User: How can an antibody grip a site that mixes greasy methionines and prolines with charged arginines and glutamate? The target is a bacterial ferrous iron transporter FeoA-like domain-containing protein.

Target: MMPLSSVPPGKYRIAEIAGGRNFLMRLSNMGVLKGDMITVIKPAPGPVIIAKGQTRIGIGPGMANRIYVVPQA

Starting antibody Fv: VH: QVQLVQSGAEVKKPGASVKVSCKAFGYTFTKLLIHWVRQAPGQGLEWVGWIDPSIGYANYAQKFQGRVTMTRDTSISTAYMELSRLRSDDTAVYYCARLSTLPRGYPALDYWGQGTMVTVSS VL: DIQMTQSPSSVSASVGDRVTIACRASQSIDKALNWYQQRPGKAPQLLIYAASRLQSGVPSRFSGSGSGTDFTLTINSLQPEDFATYYCQQAASSRLTFGGGTKLEIK

Co-folded model of the target and the binder:
């Protein structure tokens, strides 16, 4: 399992999020939830760009460091 | 040169606690997760948990939840694992290992510490 | 939890032999499978990641294959330094699990 900020482009599942209720709610409002299947389009450095279906989401470095993913086929 | 150097062997009595250290060299300590894995004499490898050194967030195997605490000190590039309420079946070699993002995003434990023997006996 | 089953638990072989070690996951882990070598008295060392990719510095006589639930590690021409214990490990979840190990002994 790896921080979202350290993975290359590819398919992943969000396995863990390091934060309290307020942080989880902020991510949920952006459409980012534990268990989600995502595609990393643009890796770090800078904002990580993910795709979730046809939606693209920019995740800043501070938030990306708190999201942990596993590889998905 | 990447290296993880662990603290020396410990002998403890049942009910005590032990704190094992793991000092990282040759890479940016905060960039990669540190995992802890133990091995009882003559037995296989058992995962204990991991810590993210950048933020101090840790995740533990269910078997150890409530007895293990993982911490770090980023100023000296050192991770710690503390196991409390020790019992004889906690006798094992305790390893730290870093989780690297290898090519194509596949995680693996690419460098391991030398191990710390913890003996729990009456 | 994803359980990992290795077989055999031990194998005796001679230098130059081909040895195959099996690992089975209790559920599909796709290619999220690593192999480690542990020599007596030493820490484990990464051999293979992502089921089939050799770690830097690992001799080409080692190979891995499989996807889903069934995986193999093959040593094509056994050398004296290969007598060790081998572990598979899944990296498909937040909680890592290891196979029980396979001890490779000299005949």
């Amino acid at each position: 399992m790896m921080p979202l900020s350290s993975v290359p482009p590819g398919k992943y599942r969000i396995a863990e999020i390091a934060g309290g209720r307020n942080f989880l709610m902020r991510l949920s409002n952006m459409g980012v939830l534990k268990g989600d299947m995502i595609t990393v389009i643009k890796p770090a450095p800078g904002p990580v760009i993910i795709a979730k279906g046809q939606t693209r989401i920019g995740i800043g470095p501070g938030m990306a460091n708190r999201i942990y993913v596993v590889p998905q086929a | 040169q990447v290296q993880l150097v662990q603290s020396g062997a410990e002998v403890k009595k049942p009910g005590a606690s032990v704190k094992v250290s793991c000092k990282a060299f040759g890479y940016t300590f905060t960039k990669l997760l540190i995992h802890w894995v133990r091995q009882a004499p003559g037995q296989g490898l058992e995962w204990v948990g991991w810590i993210d050194p950048s933020i101090g967030y840790a995740n533990y195997a269910q078997k150890f939840q409530g007895r293990v605490t993982m911490t770090r000190d980023t100023s000296i590039s050192t991770a710690y694992m503390e196991l409390s309420r020790l019992r004889s079946d906690d006798t094992a070699v305790y390893y730290c290992a870093r989780l690297s993002t290898l090519p194509r995003g596949y995680p693996a434990l690419d460098y391991w510490g030398q191990g710390t023997m913890v003996t729990v006996s009456s | 939890d994803i359980q990992m089953t290795q077989s055999p638990s031990s194998v005796s072989a001679s230098v130059g032999d081909r040895v195959t070690i099996a690992c089975r996951a209790s559920q599909s882990i796709d290619k999220a499978l690593n192999w480690y070598q542990q020599r007596p008295g030493k820490a484990p060392q990464l051999l293979i990641y992502a089921a089939s990719r050799l770690q830097s510095g690992v001799p080409s006589r080692f190979s891995g294959s499989g996807s889903g639930t069934d995986f193999t590690l093959t040593i094509n021409s056994l050398q004296p330094e290969d007598f060790a214990t081998y572990y598979c490990q899944q990296a498909a979840s937040s909680r890592l699990t290891f196979g029980g190990g396979t001890k490779l002994e000299i005949k």

Reply: It has to cover the nonpolar surface while leaving polar groups with partners or access to water. Every structure and binding outcome here comes from computation rather than experiment. Numbering is sequential along each chain.

At the start, the heavy-chain CDR-H2 loop meets target Glu16, Ala18, Arg66 and Tyr68, while CDR-H3 lies against target Met1, Met2 and Pro71. The light chain reaches target Met1, Arg13 and Ala73. This design is the current lead.

User: What does heavy-chain Tyr57Met do in CDR-H2?

Reply: It is predicted to impair binding severely. The tyrosine hydrogen-bonds to target Glu16 and rests against that residue, Ala18 and Tyr68. With methionine, the complex cannot be placed reliably, so its contacts are unknown. A flexible thioether is probably a poor substitute for a flat ring with a polar edge. Tyrosine stays.

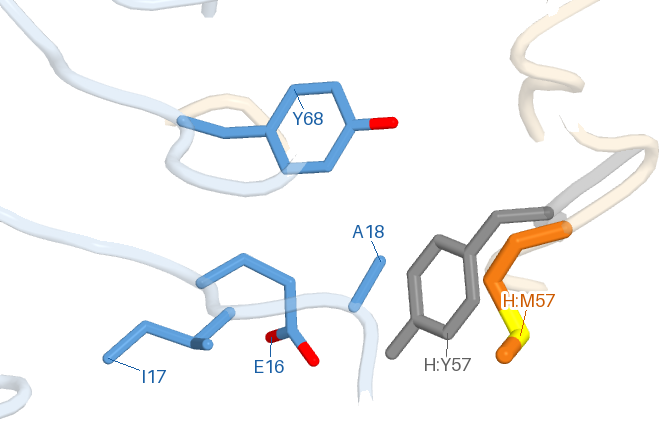
Heavy-chain Tyr57Met is overlaid on the earlier pose, with the old side chain gray, the new one orange, and target Glu16, Ile17, Ala18 and Tyr68 blue. Dashes in these pictures mark polar contacts in a single prediction; the discussion ignores those that don't recur across predictions.

User: And heavy-chain Gly105Ser, in CDR-H3?

Reply: Predicted binding is essentially unchanged. Glycine only grazes target Met2, Pro8, Tyr12 and Pro71, and serine grazes just Pro71. This position seems peripheral enough to tolerate a small side chain, but the current lead keeps glycine.

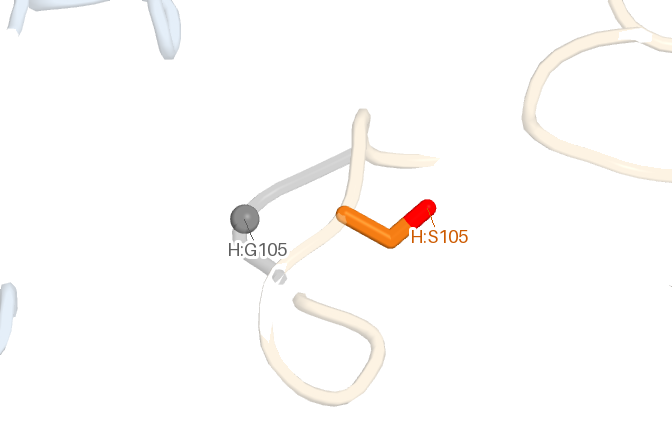
Heavy-chain Gly105Ser is shown with the old binder superimposed on the new pose.

User: What about light-chain Ala32Leu, in CDR-L1?

Reply: Computed binding goes up. Alanine makes no consistent contact, whereas leucine reaches target Pro71. Its longer hydrocarbon side chain plausibly covers nonpolar surface that a methyl group leaves open. Light-chain Asp30 loses its packing against target Ala73, but this design becomes the current lead.

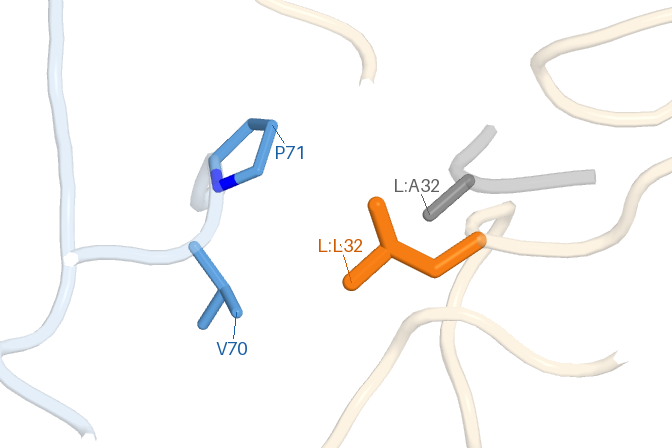
Light-chain Ala32Leu appears beside target Val70 and Pro71.

User: How does light-chain Asp30Ser fare in the same loop?

Reply: Predicted affinity stays about level. Both side chains merely brush Ala73 at the target's end, so the charge here appears to matter little. Aspartate is retained.

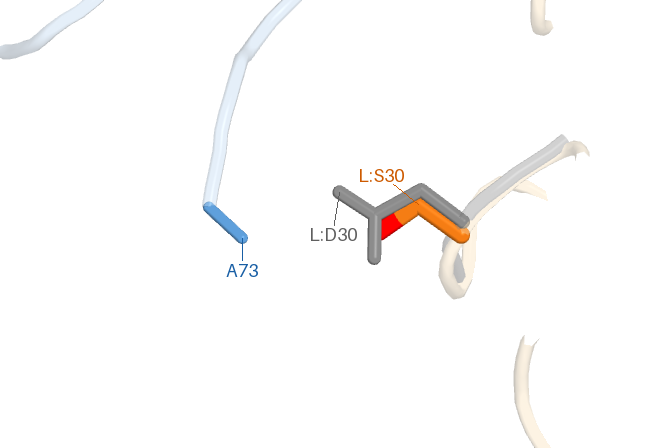
Light-chain Asp30Ser is shown near target Ala73.

User: What happens with light-chain Ala92Val, in CDR-L3?

Reply: This replacement is expected to hurt binding. Either residue hydrogen-bonds to target Arg13 through its backbone, so valine adds no contact, while heavy-chain Tyr57 stops packing against target Glu16. Branching close to the backbone may sit awkwardly here. The current lead keeps alanine.

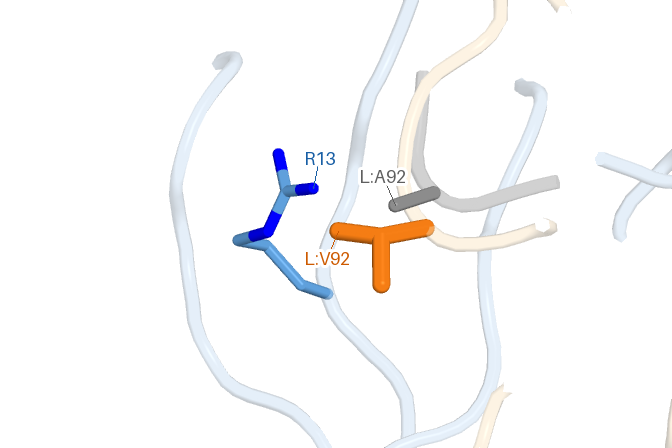
Light-chain Ala92Val is drawn with target Arg13.

User: And heavy-chain Ser54Asn, in CDR-H2?

Reply: Predicted binding is stronger. Serine has no stable contact, and asparagine just reaches Asn65 on a target helix. An amide could suit that polar neighbour, though so faint a contact hardly explains the gain. The replacement joins light-chain Leu32 in the current lead.

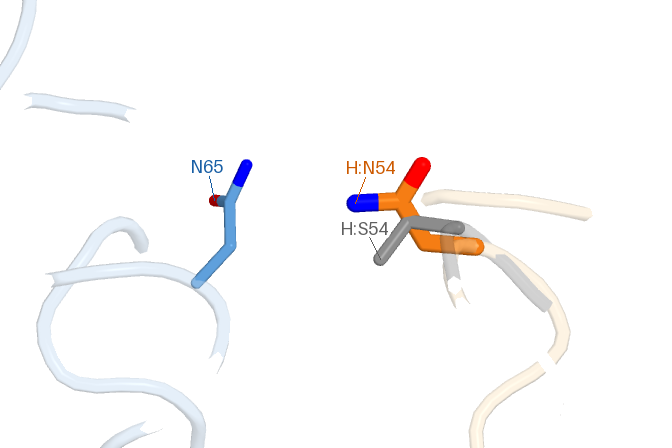
Heavy-chain Ser54Asn appears near target Asn65.

User: What does heavy-chain Ile55Met do next door?

Reply: Computed binding goes down sharply. Isoleucine lies against target Arg66, and methionine touches both Arg66 and Asn65. Among other shifts, heavy-chain Tyr57 loses its packing with target Glu16. Reaching more residues need not mean fitting better: compact isoleucine may match the hydrocarbon stretch of the arginine more closely than a flexible chain does. Isoleucine stays.

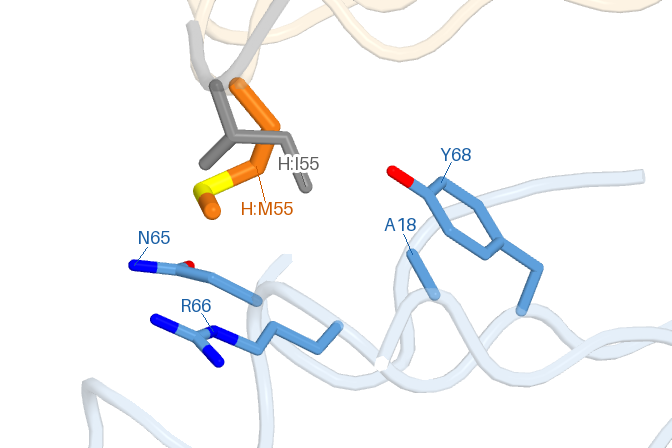
Heavy-chain Ile55Met is shown among target Ala18, Asn65, Arg66 and Tyr68.

User: How about heavy-chain Tyr57His?

Reply: It makes little difference to predicted binding. Like tyrosine, histidine hydrogen-bonds to target Glu16 and lies against Ala18 and Tyr68. Set beside the methionine result, this suggests that a polar aromatic ring suits the position. The current lead keeps tyrosine.

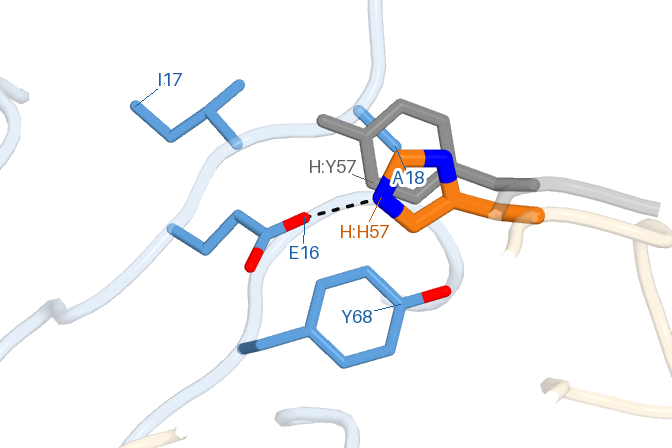
Heavy-chain Tyr57His is drawn with target Glu16, Ile17, Ala18 and Tyr68.

User: And heavy-chain Ile55Gln?

Reply: Predicted affinity is much lower. No dependable bound arrangement emerges, so what replaces isoleucine's contact with target Arg66 is unknown. Glutamine is flexible like methionine and also polar, which may make it a poor packing partner. The replacement is dropped.

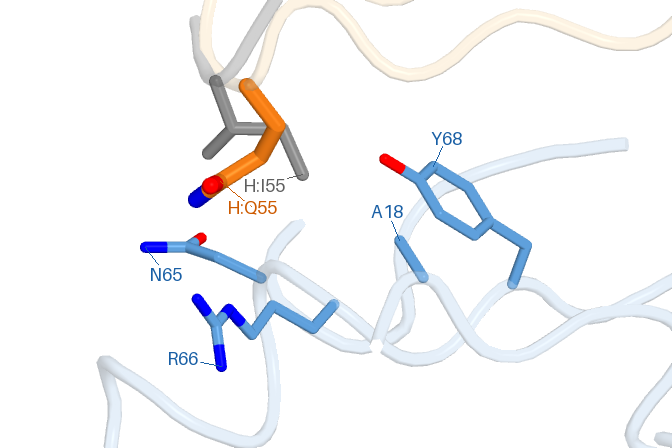
Heavy-chain Ile55Gln appears with target Ala18, Asn65, Arg66 and Tyr68.

User: What comes of light-chain Ala92Tyr?

Reply: It is predicted to improve binding greatly. The backbone hydrogen bond to target Arg13 persists, and tyrosine now also packs against that arginine. Aromatic rings pair well with arginine's flat, positive end, and tyrosine offers reach without valine's early branch, which may explain their different outcomes.

The wider interface shifts too. Heavy-chain Leu33 and Leu99 gain contact with target Met1, and heavy-chain Trp50 with target Glu16. Heavy-chain Tyr57 lets go of target Glu16 and Tyr68, so its hydrogen bond appears dispensable in this setting. This design becomes the current lead.

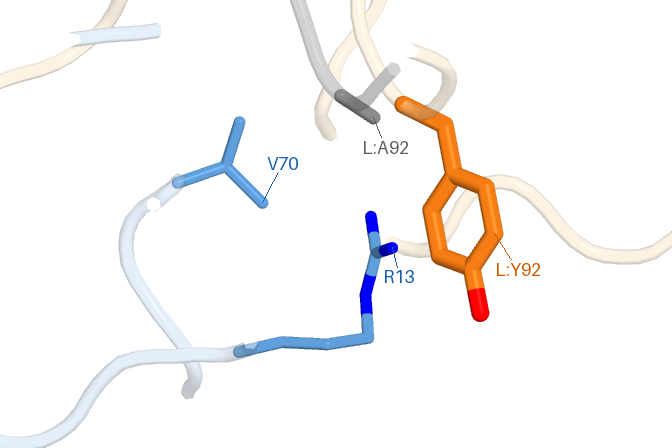
Light-chain Ala92Tyr is shown beside target Arg13 and Val70.

User: What about heavy-chain Asp52Asn, in CDR-H2?

Reply: Predicted binding is far weaker. Aspartate both hydrogen-bonds to and packs against target Tyr68. Asparagine keeps the bond and adds one to the backbone of target Asn65, but loses the packing. Heavy-chain Leu33 and Leu99 also leave target Met1, and heavy-chain Trp50 leaves target Glu16. The carboxylate may support an arrangement worth more than an extra hydrogen bond. Aspartate stays.

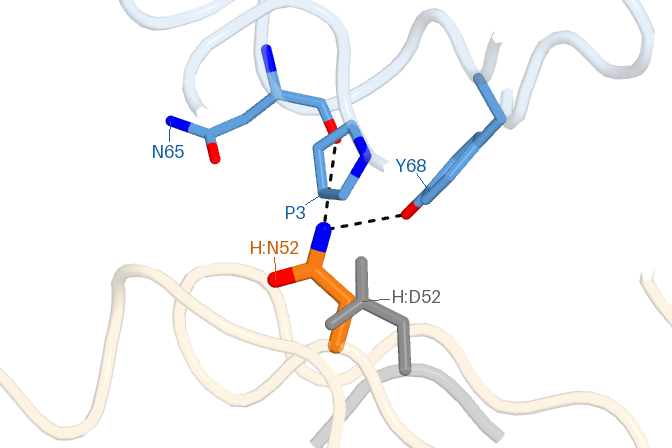
Heavy-chain Asp52Asn is drawn with target Pro3, Asn65 and Tyr68.

User: How does heavy-chain Pro107Glu fare in CDR-H3?

Reply: It is expected to hurt binding badly. In the current lead, proline sits against target Met1, while the glutamate design yields no trustworthy structure of the complex. Putting a charge by nonpolar surface and loosening the loop are both plausible causes. Proline remains.

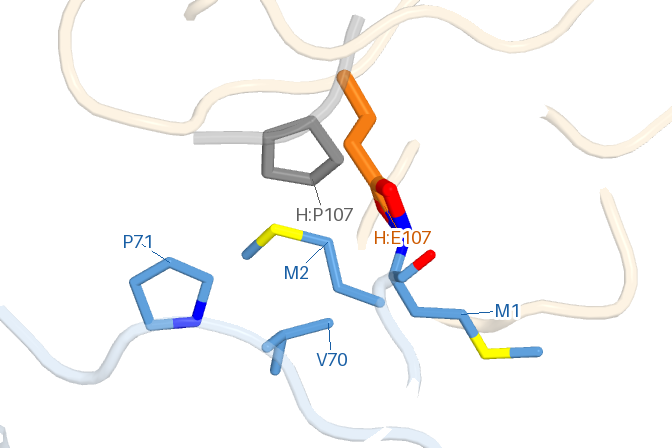
Heavy-chain Pro107Glu appears with target Met1, Met2, Val70 and Pro71.

User: And heavy-chain Ile55Phe?

Reply: Computed binding goes down steeply. Isoleucine's packing against target Arg66 gives way to glancing contacts with Arg66 and Tyr68. Since methionine, glutamine and phenylalanine all fare poorly, shape seems to matter beyond hydrophobicity. The current lead is unchanged.

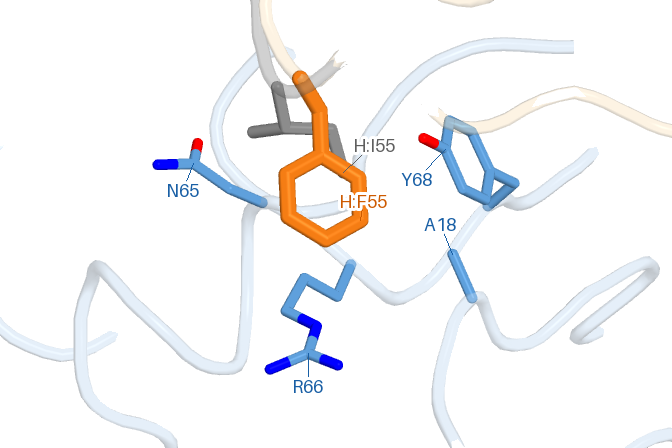
Heavy-chain Ile55Phe is shown near target Ala18, Asn65, Arg66 and Tyr68.

User: What does heavy-chain Pro107Leu do?

Reply: It is predicted to impair binding substantially. Leucine keeps proline's contact with target Met1 and adds Met2, and heavy-chain Tyr57 regains its hydrogen bond to target Glu16, so the contacts do not explain the loss. Together with the glutamate result, this suggests that proline's ring holds the loop in a useful shape. Proline is kept.

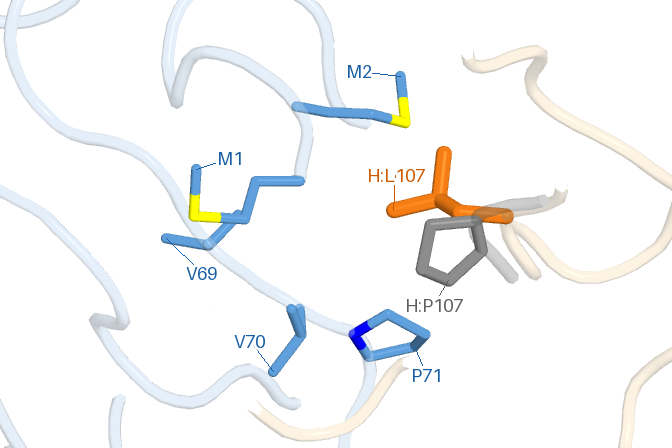
Heavy-chain Pro107Leu is drawn with target Met1, Met2, Val69, Val70 and Pro71.

User: And light-chain Leu32Val?

Reply: Predicted affinity is lower. Leucine rests on target Val70 in the current lead, whereas valine contacts Pro71. Heavy-chain Tyr57 recovers its contacts with target Glu16 and Tyr68, but heavy-chain Leu33 and Leu99 lose target Met1. As the comparison with alanine also suggests, leucine's length probably suits this nonpolar strand. Leucine stays.

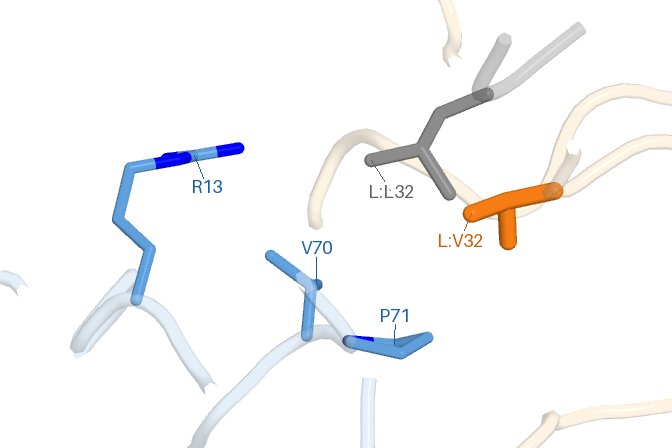
Light-chain Leu32Val appears beside target Arg13, Val70 and Pro71.

User: Which design comes out best overall?

Reply: The one combining light-chain Ala32Leu, heavy-chain Ser54Asn and light-chain Ala92Tyr. Its predicted binding is much stronger than the starting design's, and its interface is modelled with confidence.

Its sequence: VH: QVQLVQSGAEVKKPGASVKVSCKAFGYTFTKLLIHWVRQAPGQGLEWVGWIDPNIGYANYAQKFQGRVTMTRDTSISTAYMELSRLRSDDTAVYYCARLSTLPRGYPALDYWGQGTMVTVSS VL: DIQMTQSPSSVSASVGDRVTIACRASQSIDKLLNWYQQRPGKAPQLLIYAASRLQSGVPSRFSGSGSGTDFTLTINSLQPEDFATYYCQQAYSSRLTFGGGTKLEIK

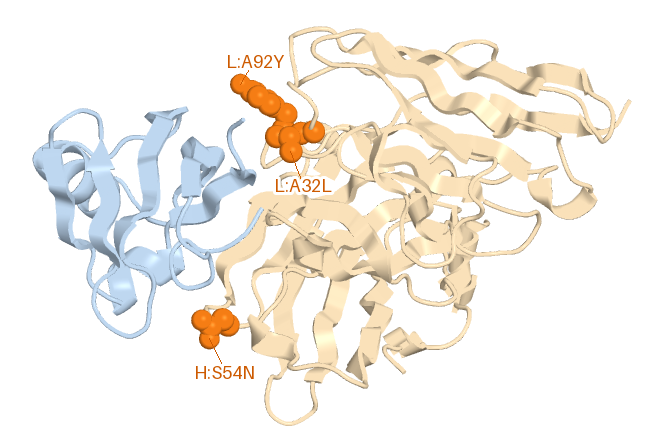
The whole complex shows the target in pale blue and the binder in pale orange, with light-chain Leu32 and Tyr92 and heavy-chain Asn54 as orange spheres.

User: So what does this target want from a binder?

Reply: The predictions favor nonpolar cover for target Met1, supplied by heavy-chain Leu33, Trp50, Leu99 and Pro107, and for target Val70 and Pro71, supplied by light-chain Leu32 and heavy-chain Tyr106. At light-chain 92 they favor tyrosine, packed against target Arg13 with the backbone hydrogen bond intact.

In heavy-chain CDR-H2, they favor aspartate at 52 facing target Tyr68, asparagine at 54, isoleucine at 55 against target Arg66, and tyrosine or histidine at 57 by target Ala18.

They argue against neutralizing heavy-chain Asp52, exchanging heavy-chain Ile55 for a flexible or aromatic side chain, and giving up the rings of heavy-chain Tyr57 or Pro107. On the light chain, they disfavor shortening Leu32 or placing valine at 92.